# Substitutions in a minibinder against an Erysipelothrix DUF3791 protein

The binder covers a β-sheet surface and adjoining loops on a DUF3791 domain-containing protein from Erysipelothrix. This surface mixes aromatic, small polar and acidic side chains.

Target sequence, possibly one domain of the protein: MEWYMSVGSFPDREDLVATIFYQSKTIVEVSQENGFFEVCFYENDNKSYPLDEVLEMLDKAKKKLYRLRLDDK

Starting binder, 91 residues: QERESKVVMTMIRRGPSTVRIIDDDYLFTFNYDGSEIDVRLRDLADPNGRPLGRVRIPVDPSAPRVTGRLRDLSDPDLVFTLIINLVPPPQ

Predicted complex (target, then binder):
């Protein structure tokens, strides 16, 4: 099982965005442009993912964004 | 001995654009001009400095994913495997 998370800036967003990948495919995006953390799921061929693994990756993404926001200010 | 690290990122299929990815102490700039992605590696602490490495990756407009390899010239045993997903915008 291969999960990966990256953080970056995108031209249509003011704040950093975390992207979560499974088997190198884009799964979900965690963003904060509305003043709170939001999750957006990408449409893809995958049907399901292990729940606890998704929760762990979402938690890691949120914590990373929060830490980088504090350092960036 | 060669060390390999992996960087996975998403490029939104919306035309030319630039995406910046932070990975540990590195800053990767992915500049897509419509036919290729120009990737430049920098020290995150020196984001306006001279690139530590660079690669240009041709993009077939129909390809959902492209890959490349980028070497840190200041640490030549370190190679990054770049995996770039080209996805439609989220709904």
């Amino acid at each position: 099982m291969e999960w990966y998370m990256s953080v970056g800036s995108f031209p249509d967003r003011e704040d950093l965005v975390a992207t979560i990948f499974y088997q190198s495919k884009t799964i979900v995006e965690v963003s904060q442009e509305n003043g709170f953390f939001e999750v957006c799921f990408y449409e893809n061929d995958n049907k399901s993912y292990p729940l606890d693994e998704v929760l762990e990756m979402l938690d890691k993404a949120k914590k990373k964004l929060y830490r980088l926001r504090l350092d960036d200010k | 001995q060669e060390r390999e690290s992996k960087v996975v990122m998403t490029m939104i299929r919306r035309g030319p654009s630039t995406v910046r990815i932070i990975d540990d102490d590195y800053l990767f700039t992915f500049n897509y001009d419509g036919s290729e992605i120009d990737v430049r590696l920098r020290d995150l602490a020196d984001p306006n400095g001279r690139p530590l490495g660079r690669v240009r990756i041709p993009v077939d407009p129909s390809a959902p994913r492209v890959t490349g390899r980028l070497r840190d010239l200041s640490d030549p045993d370190l190679v990054f495997t770049l995996i770039i997903n080209l996805v439609p915008p989220p709904q």

Initially, the binder's second strand pairs with target Val7 and Ser9, while its first and seventh strands reach target Phe21, Ser24 and Thr26. All structures and outcomes come from computational prediction, and real binding may differ. Each mutant is made from and compared with the template, the best design up to that point.

## 1. M9A

M9A is predicted to diminish binding. Binder Met9, in the first strand, only grazes target Phe21, yet the alanine mutant cannot be placed reliably. So light a contact does not readily explain the loss.

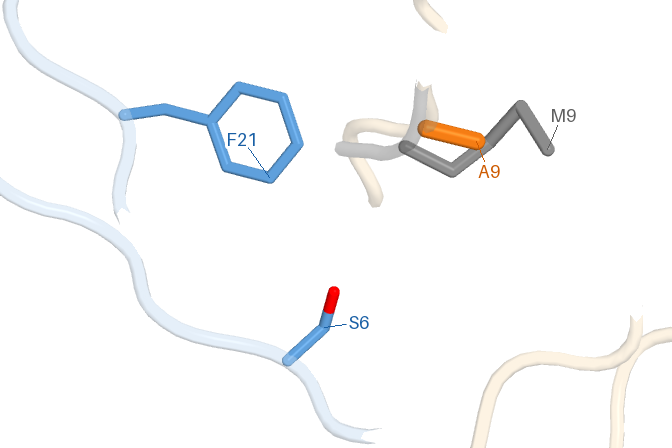
M9A near target Ser6 and Phe21, with the old side chain gray, the new one orange and target residues blue. Only one of the repeated predictions is pictured each time, with dashes for its possible hydrogen bonds; the discussion ignores those that don't recur across predictions.

## 2. V7L/I12L/N85R

V7L/I12L/N85R is predicted to be strongly deleterious. In the template, first-strand Val7 and Ile12 lightly touch target Tyr4 and Tyr42, respectively, and seventh-strand Asn85 hydrogen-bonds to target Thr26 and the Ser24 backbone. The mutant has no dependable binding mode. Arginine may be too long to replace the asparagine, but its effect is not isolated.

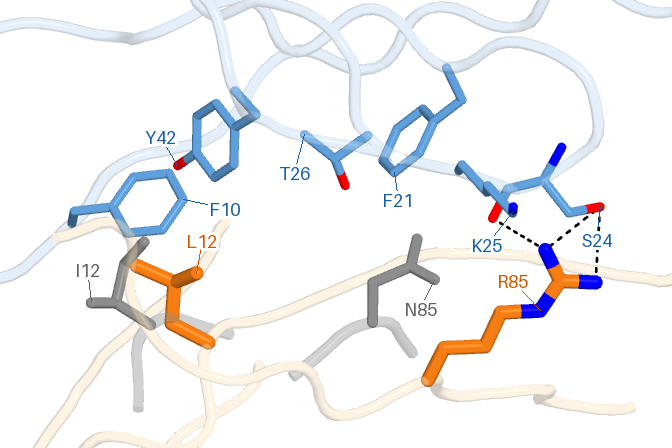
N85R and I12L with target Phe10, Phe21, Ser24, Lys25, Thr26 and Tyr42.

## 3. V7P/R20H/I21F

Predicted binding is reduced for V7P/R20H/I21F. Binder Val7 and Ile21 originally make marginal contacts, while Arg20 pairs with target Ser9 through the backbone. The mutant's placement is uncertain. Proline lacks an amide hydrogen and could disturb the first strand, although any of the substitutions may contribute.

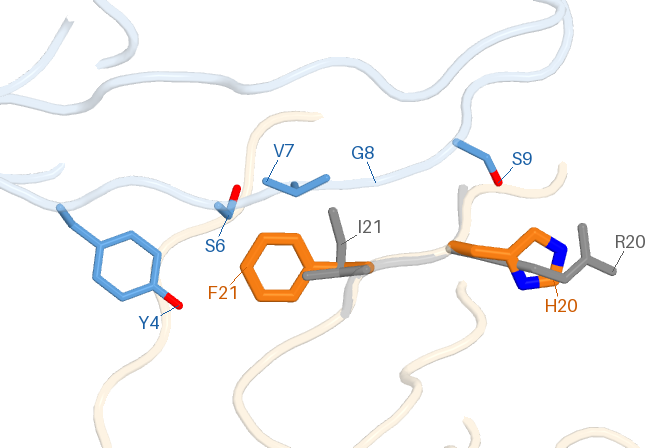
R20H and I21F, laid onto the template's pose, beside target Tyr4 and Ser6 through Ser9.

## 4. R20F

R20F is predicted to be neutral. Binder Phe20 preserves the backbone hydrogen bond to target Ser9 and also rests against that residue. Strand pairing uses main-chain atoms, which probably explains why such different side chains fare alike. The template keeps arginine.

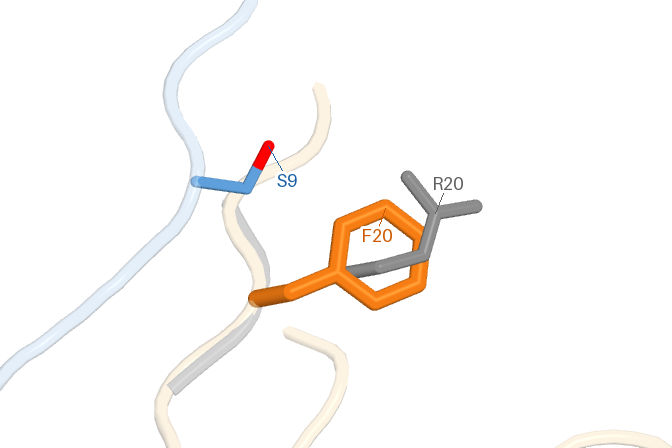
R20F beside target Ser9.

## 5. R14Y

With R14Y, predicted binding is essentially unchanged. Binder Arg14, in a loop, has no persistent partner on the target, whereas tyrosine lies against target Asp12 and hydrogen-bonds to it. The added contact brings no evident advantage and is not retained.

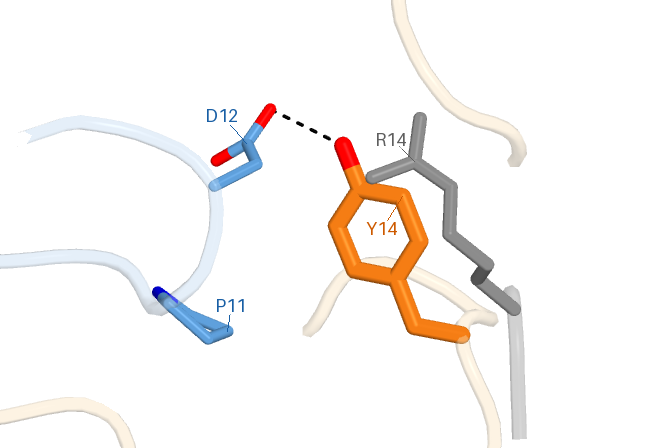
R14Y near target Pro11 and Asp12.

## 6. M11R

M11R is predicted to boost binding. Binder Met11, in the first strand, makes no lasting contact. Arginine lies along target Phe10 and Thr26, forms a salt bridge with Glu29 and hydrogen-bonds to Tyr42. Its long chain and charged tip appear well matched to an aromatic patch containing an acid.

Nearby contacts rearrange: binder Val7 and Met9 gain backbone hydrogen bonds to target Tyr4, while binder Lys6 loses its salt bridge to target Glu2 and binder Val8 releases target Tyr4 and Ser6. This mutant becomes the template.

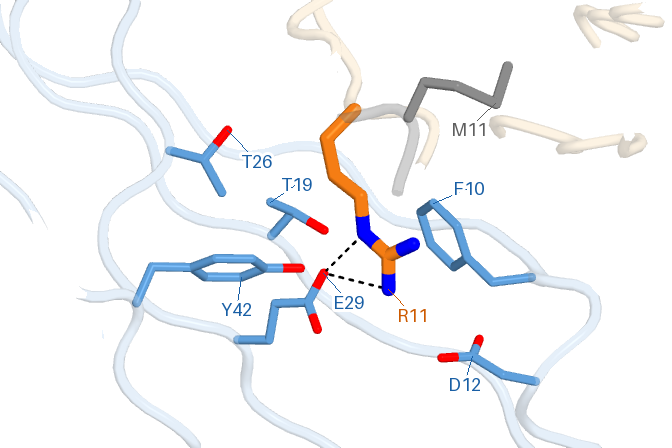
M11R among target Phe10, Asp12, Thr19, Thr26, Glu29 and Tyr42.

## 7. R11Q/R20S/I83T

R11Q/R20S/I83T is predicted to be deleterious. Binder Gln11 hydrogen-bonds to target Thr26, Glu29 and Tyr42, but lacks arginine's salt bridge and its contact with target Phe10. Binder Ser20 maintains strand pairing, and Thr83 gives up isoleucine's faint contact with target Ser24. The lost charge pair is a plausible cause, though this mutant cannot establish it.

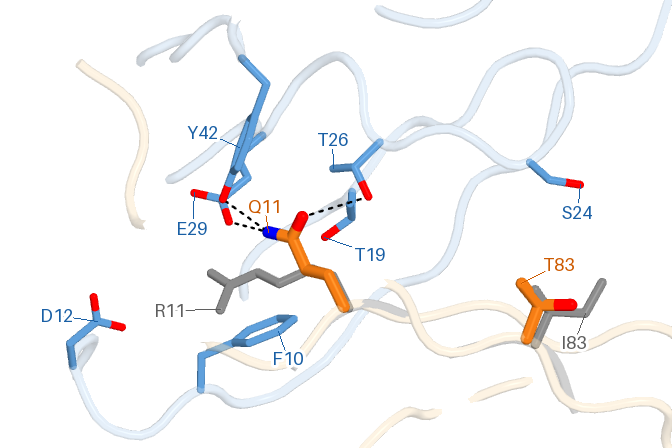
R11Q and I83T with target Phe10, Asp12, Thr19, Ser24, Thr26, Glu29 and Tyr42.

## 8. P16W/S17T

Predicted binding is improved by P16W/S17T. In this binder loop, Pro16 makes no sustained contact, whereas tryptophan covers target Phe10, Pro11 and Asp12. Binder Thr17 loses serine's slight contact with target Pro11. Binder Arg11 also moves from target Thr26 toward Thr19, gaining a hydrogen bond there.

The broad indole ring suits a surface of phenylalanine and proline and is the likelier contributor, although it is not tested alone. Both substitutions enter the template.

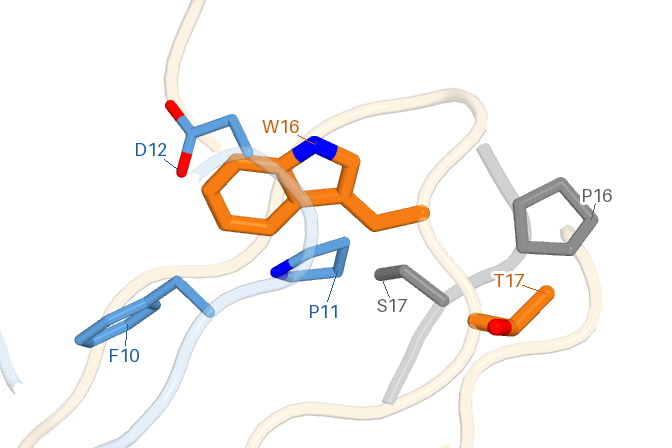
P16W and S17T beside target Phe10, Pro11 and Asp12.

## 9. M9A

On the updated template, M9A is again predicted to diminish binding. Binder Met9 now nestles against target Tyr4, Phe21 and Ser24, with backbone hydrogen bonds to Tyr4 and Ser6. Alanine retains only the Phe21 contact and the Ser6 bond, and binder Arg11 separates from target Thr19. New contacts elsewhere, including binder Ile21 with target Phe10, do not compensate. A methyl group seems too small to fill this site.

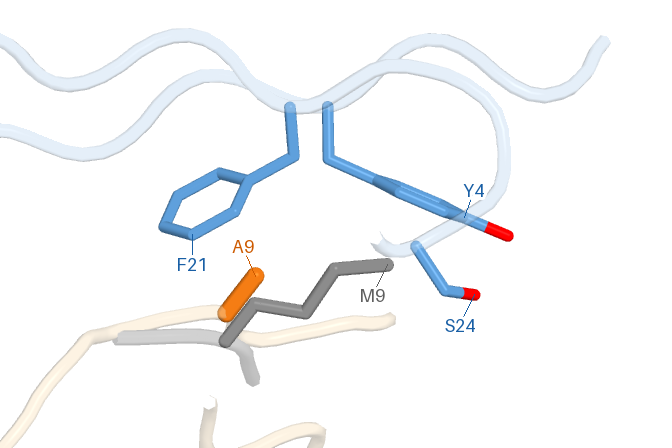
M9A with target Tyr4, Phe21 and Ser24.

## 10. R11Q

R11Q alone reduces predicted binding. Glutamine contacts and hydrogen-bonds to target Thr26 and Tyr42, but loses arginine's interactions with Phe10, Thr19 and Glu29. Binder Asn85 also loses its hold on target Phe21 and the Thr26 backbone. Hydrogen bonding by a shorter, uncharged side chain apparently cannot replace arginine's reach and charge.

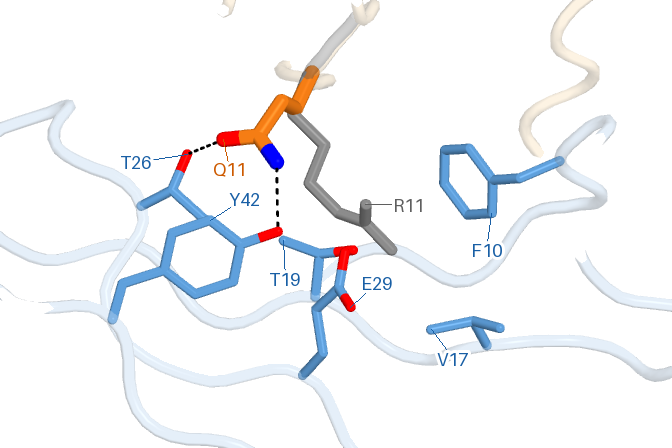
R11Q among target Phe10, Val17, Thr19, Thr26, Glu29 and Tyr42.

## 11. V8Y/R20Q/Q91L

V8Y/R20Q/Q91L is predicted to be beneficial. Binder Tyr8 sits against target Tyr4, which valine only brushes, and binder Gln20 keeps the backbone bond to target Ser9. At the binder's C-terminus, Leu91 replaces an unengaged glutamine, pairs with the target Phe41 backbone and leans on Tyr42 and Glu43. Binder Asp23 also gains a hydrogen bond to target Tyr4.

Added nonpolar contact with these target tyrosines may explain the gain, but individual contributions are unresolved. All three substitutions are carried forward.

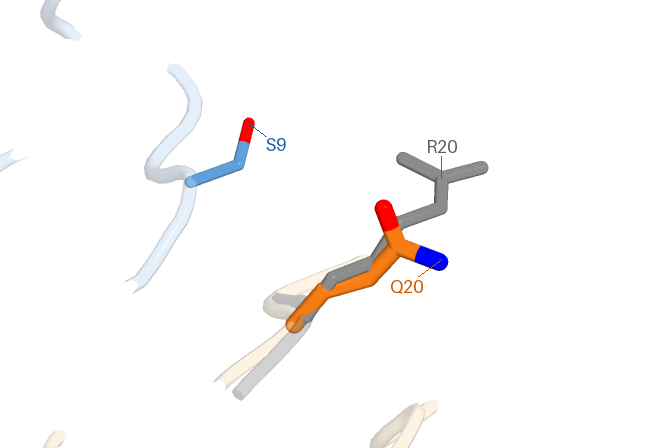
R20Q beside target Ser9.

## 12. Y8K/R11H

Y8K/R11H is predicted to diminish binding sharply. It removes the binder ring that meets target Tyr4 and the arginine that pairs with target Glu29, and no reliable complex emerges. Histidine is shorter than arginine and usually uncharged, so a loss would fit the R11Q result, though Y8K may share responsibility.

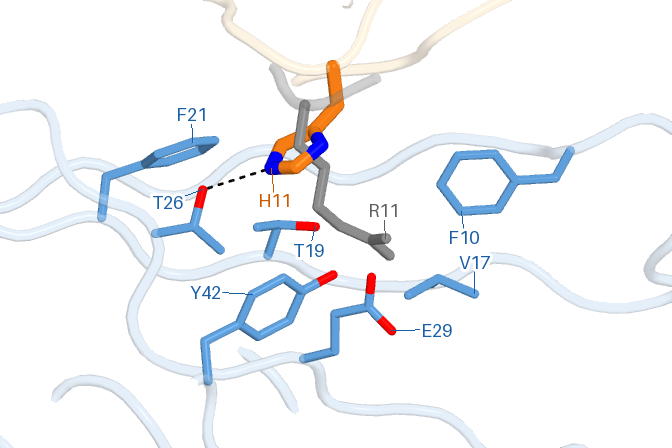
R11H near target Phe10, Val17, Thr19, Phe21, Thr26, Glu29 and Tyr42.

## 13. P88M

Predicted binding is greatly reduced by P88M. Both proline and methionine only skim target Tyr42, so the local contact does not explain the result. Elsewhere, binder Leu91 loses its backbone bond to target Phe41, and binder Tyr8 and Ile83 release target Tyr4 and Ser24, respectively. Proline's rigidity may help position the C-terminal loop.

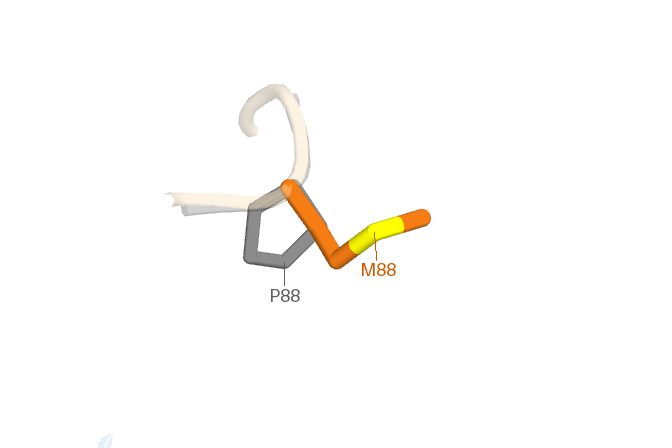
P88M, with no target residue close enough to be drawn.

## 14. M9W/Q20A

M9W/Q20A is predicted to be highly deleterious. The binder settles differently, with Trp9 only grazing target Phe21, Thr26 and Tyr42 instead of filling methionine's site. Binder Ala20 no longer pairs with target Ser9, and binder Arg11 leaves target Thr19. Tryptophan may be too bulky where alanine seems too small, but Q20A confounds the comparison.

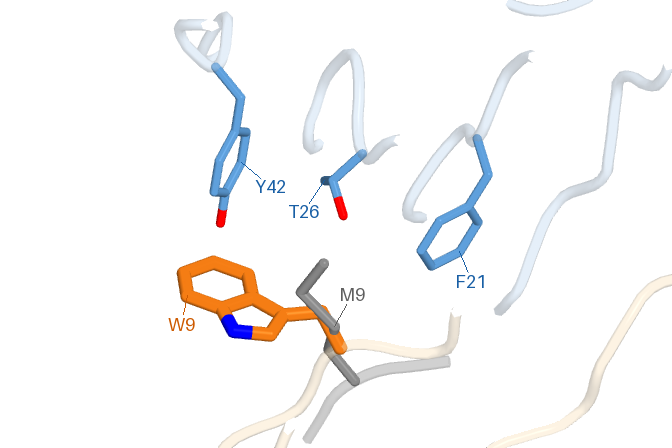
M9W with target Phe21, Thr26 and Tyr42, showing the old binder laid onto the new pose.

## 15. T10I/Q20M

For T10I/Q20M, predicted binding falls steeply. Binder Ile10 presses on target Phe10, which threonine touches only lightly, and binder Met20 meets target Ser6 instead of pairing with Ser9. Binder Val19 and Ile21 now pair with target Ser9 and Val7, respectively, so the strand register has slipped. Binder Arg11 loses contact with target Thr19 and its packing against Glu29. The realignment probably underlies the loss, but either substitution could drive it.

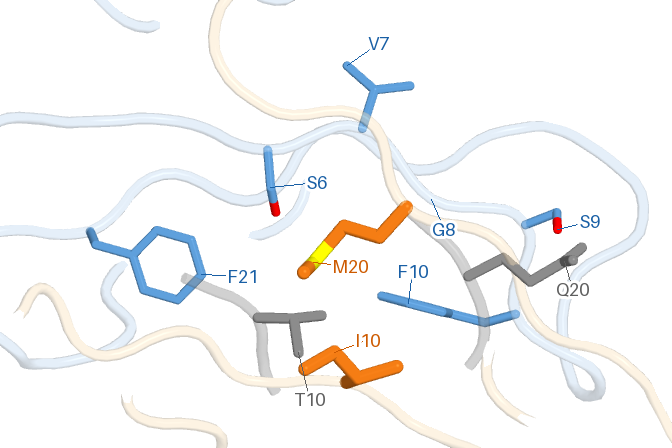
Q20M and T10I with target Ser6 through Phe10 and Phe21.

## 16. Q20K/I83R

Q20K/I83R is predicted to diminish binding substantially. Binder Lys20 preserves the backbone bond to target Ser9, but binder Arg83 abandons isoleucine's contact with target Ser24. The binder repositions, with its Tyr8 leaving target Tyr4 and its Arg11 leaving target Thr19. Position 83 may prefer a nonpolar residue, although neither arginine nor threonine is tested there alone.

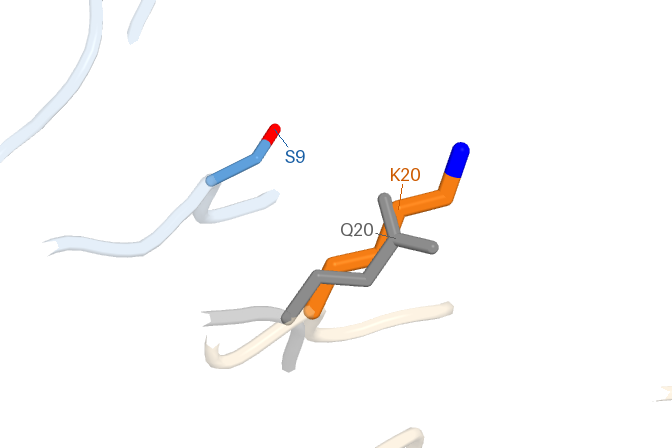
Q20K beside target Ser9.

## 17. R13S

R13S is predicted to be strongly deleterious. Binder Arg13, in a loop, forms a salt bridge with target Asp12, whereas serine finds no stable partner. Binder Tyr8 also loses target Tyr4, binder Arg11 no longer lies against target Glu29, and binder Leu91 loses its bond to target Phe41. These distant changes suggest that the charge pair helps align the whole interface.

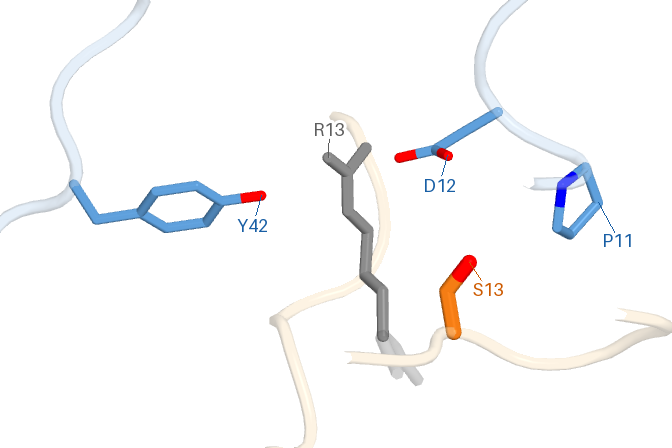
R13S near target Pro11, Asp12 and Tyr42.

## The resulting design

The best design is mutant 11, which carries V8Y/M11R/P16W/S17T/R20Q/Q91L. Its predicted binding is much improved over the start, and its interface is modelled with confidence.

Final binder sequence: QERESKVYMTRIRRGWTTVQIIDDDYLFTFNYDGSEIDVRLRDLADPNGRPLGRVRIPVDPSAPRVTGRLRDLSDPDLVFTLIINLVPPPL

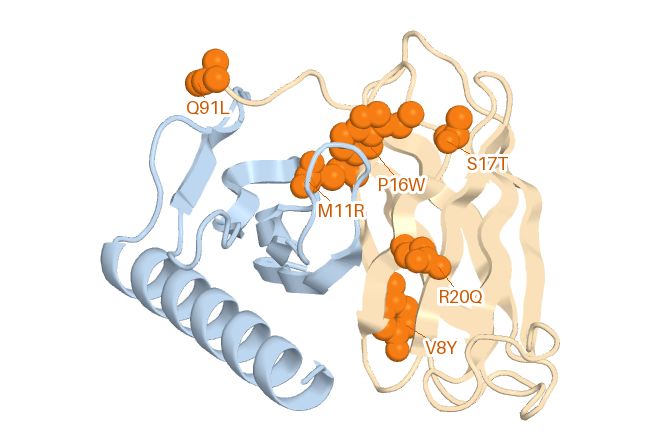
The final complex, with the target pale blue, the binder pale orange and side chains that differ from the start as orange spheres.

## What the target favors

The predictions favor arginine at binder positions 11 and 13, facing target Glu29 and Asp12, and methionine at position 9, against target Tyr4, Phe21 and Ser24. Each has direct support from single substitutions, as does proline at binder position 88.

Combined substitutions support aromatic side chains at binder positions 8 and 16, over target Tyr4 and the Phe10–Asp12 loop, and leucine at position 91 beside target Tyr42. Binder positions 20 and 22 supply backbone pairing with target Ser9 and Val7, with no clear side-chain requirement at 20. The favored design also retains binder Ile83 against target Ser24 and binder Asn85 hydrogen-bonded to target Ser24 and Thr26.

The predictions disfavor shortening or neutralizing the arginines at binder positions 11 and 13, shrinking Met9 or replacing Pro88. They also caution against combinations that put a bulky ring at binder position 9 or shift the strand register, even when new contacts appear.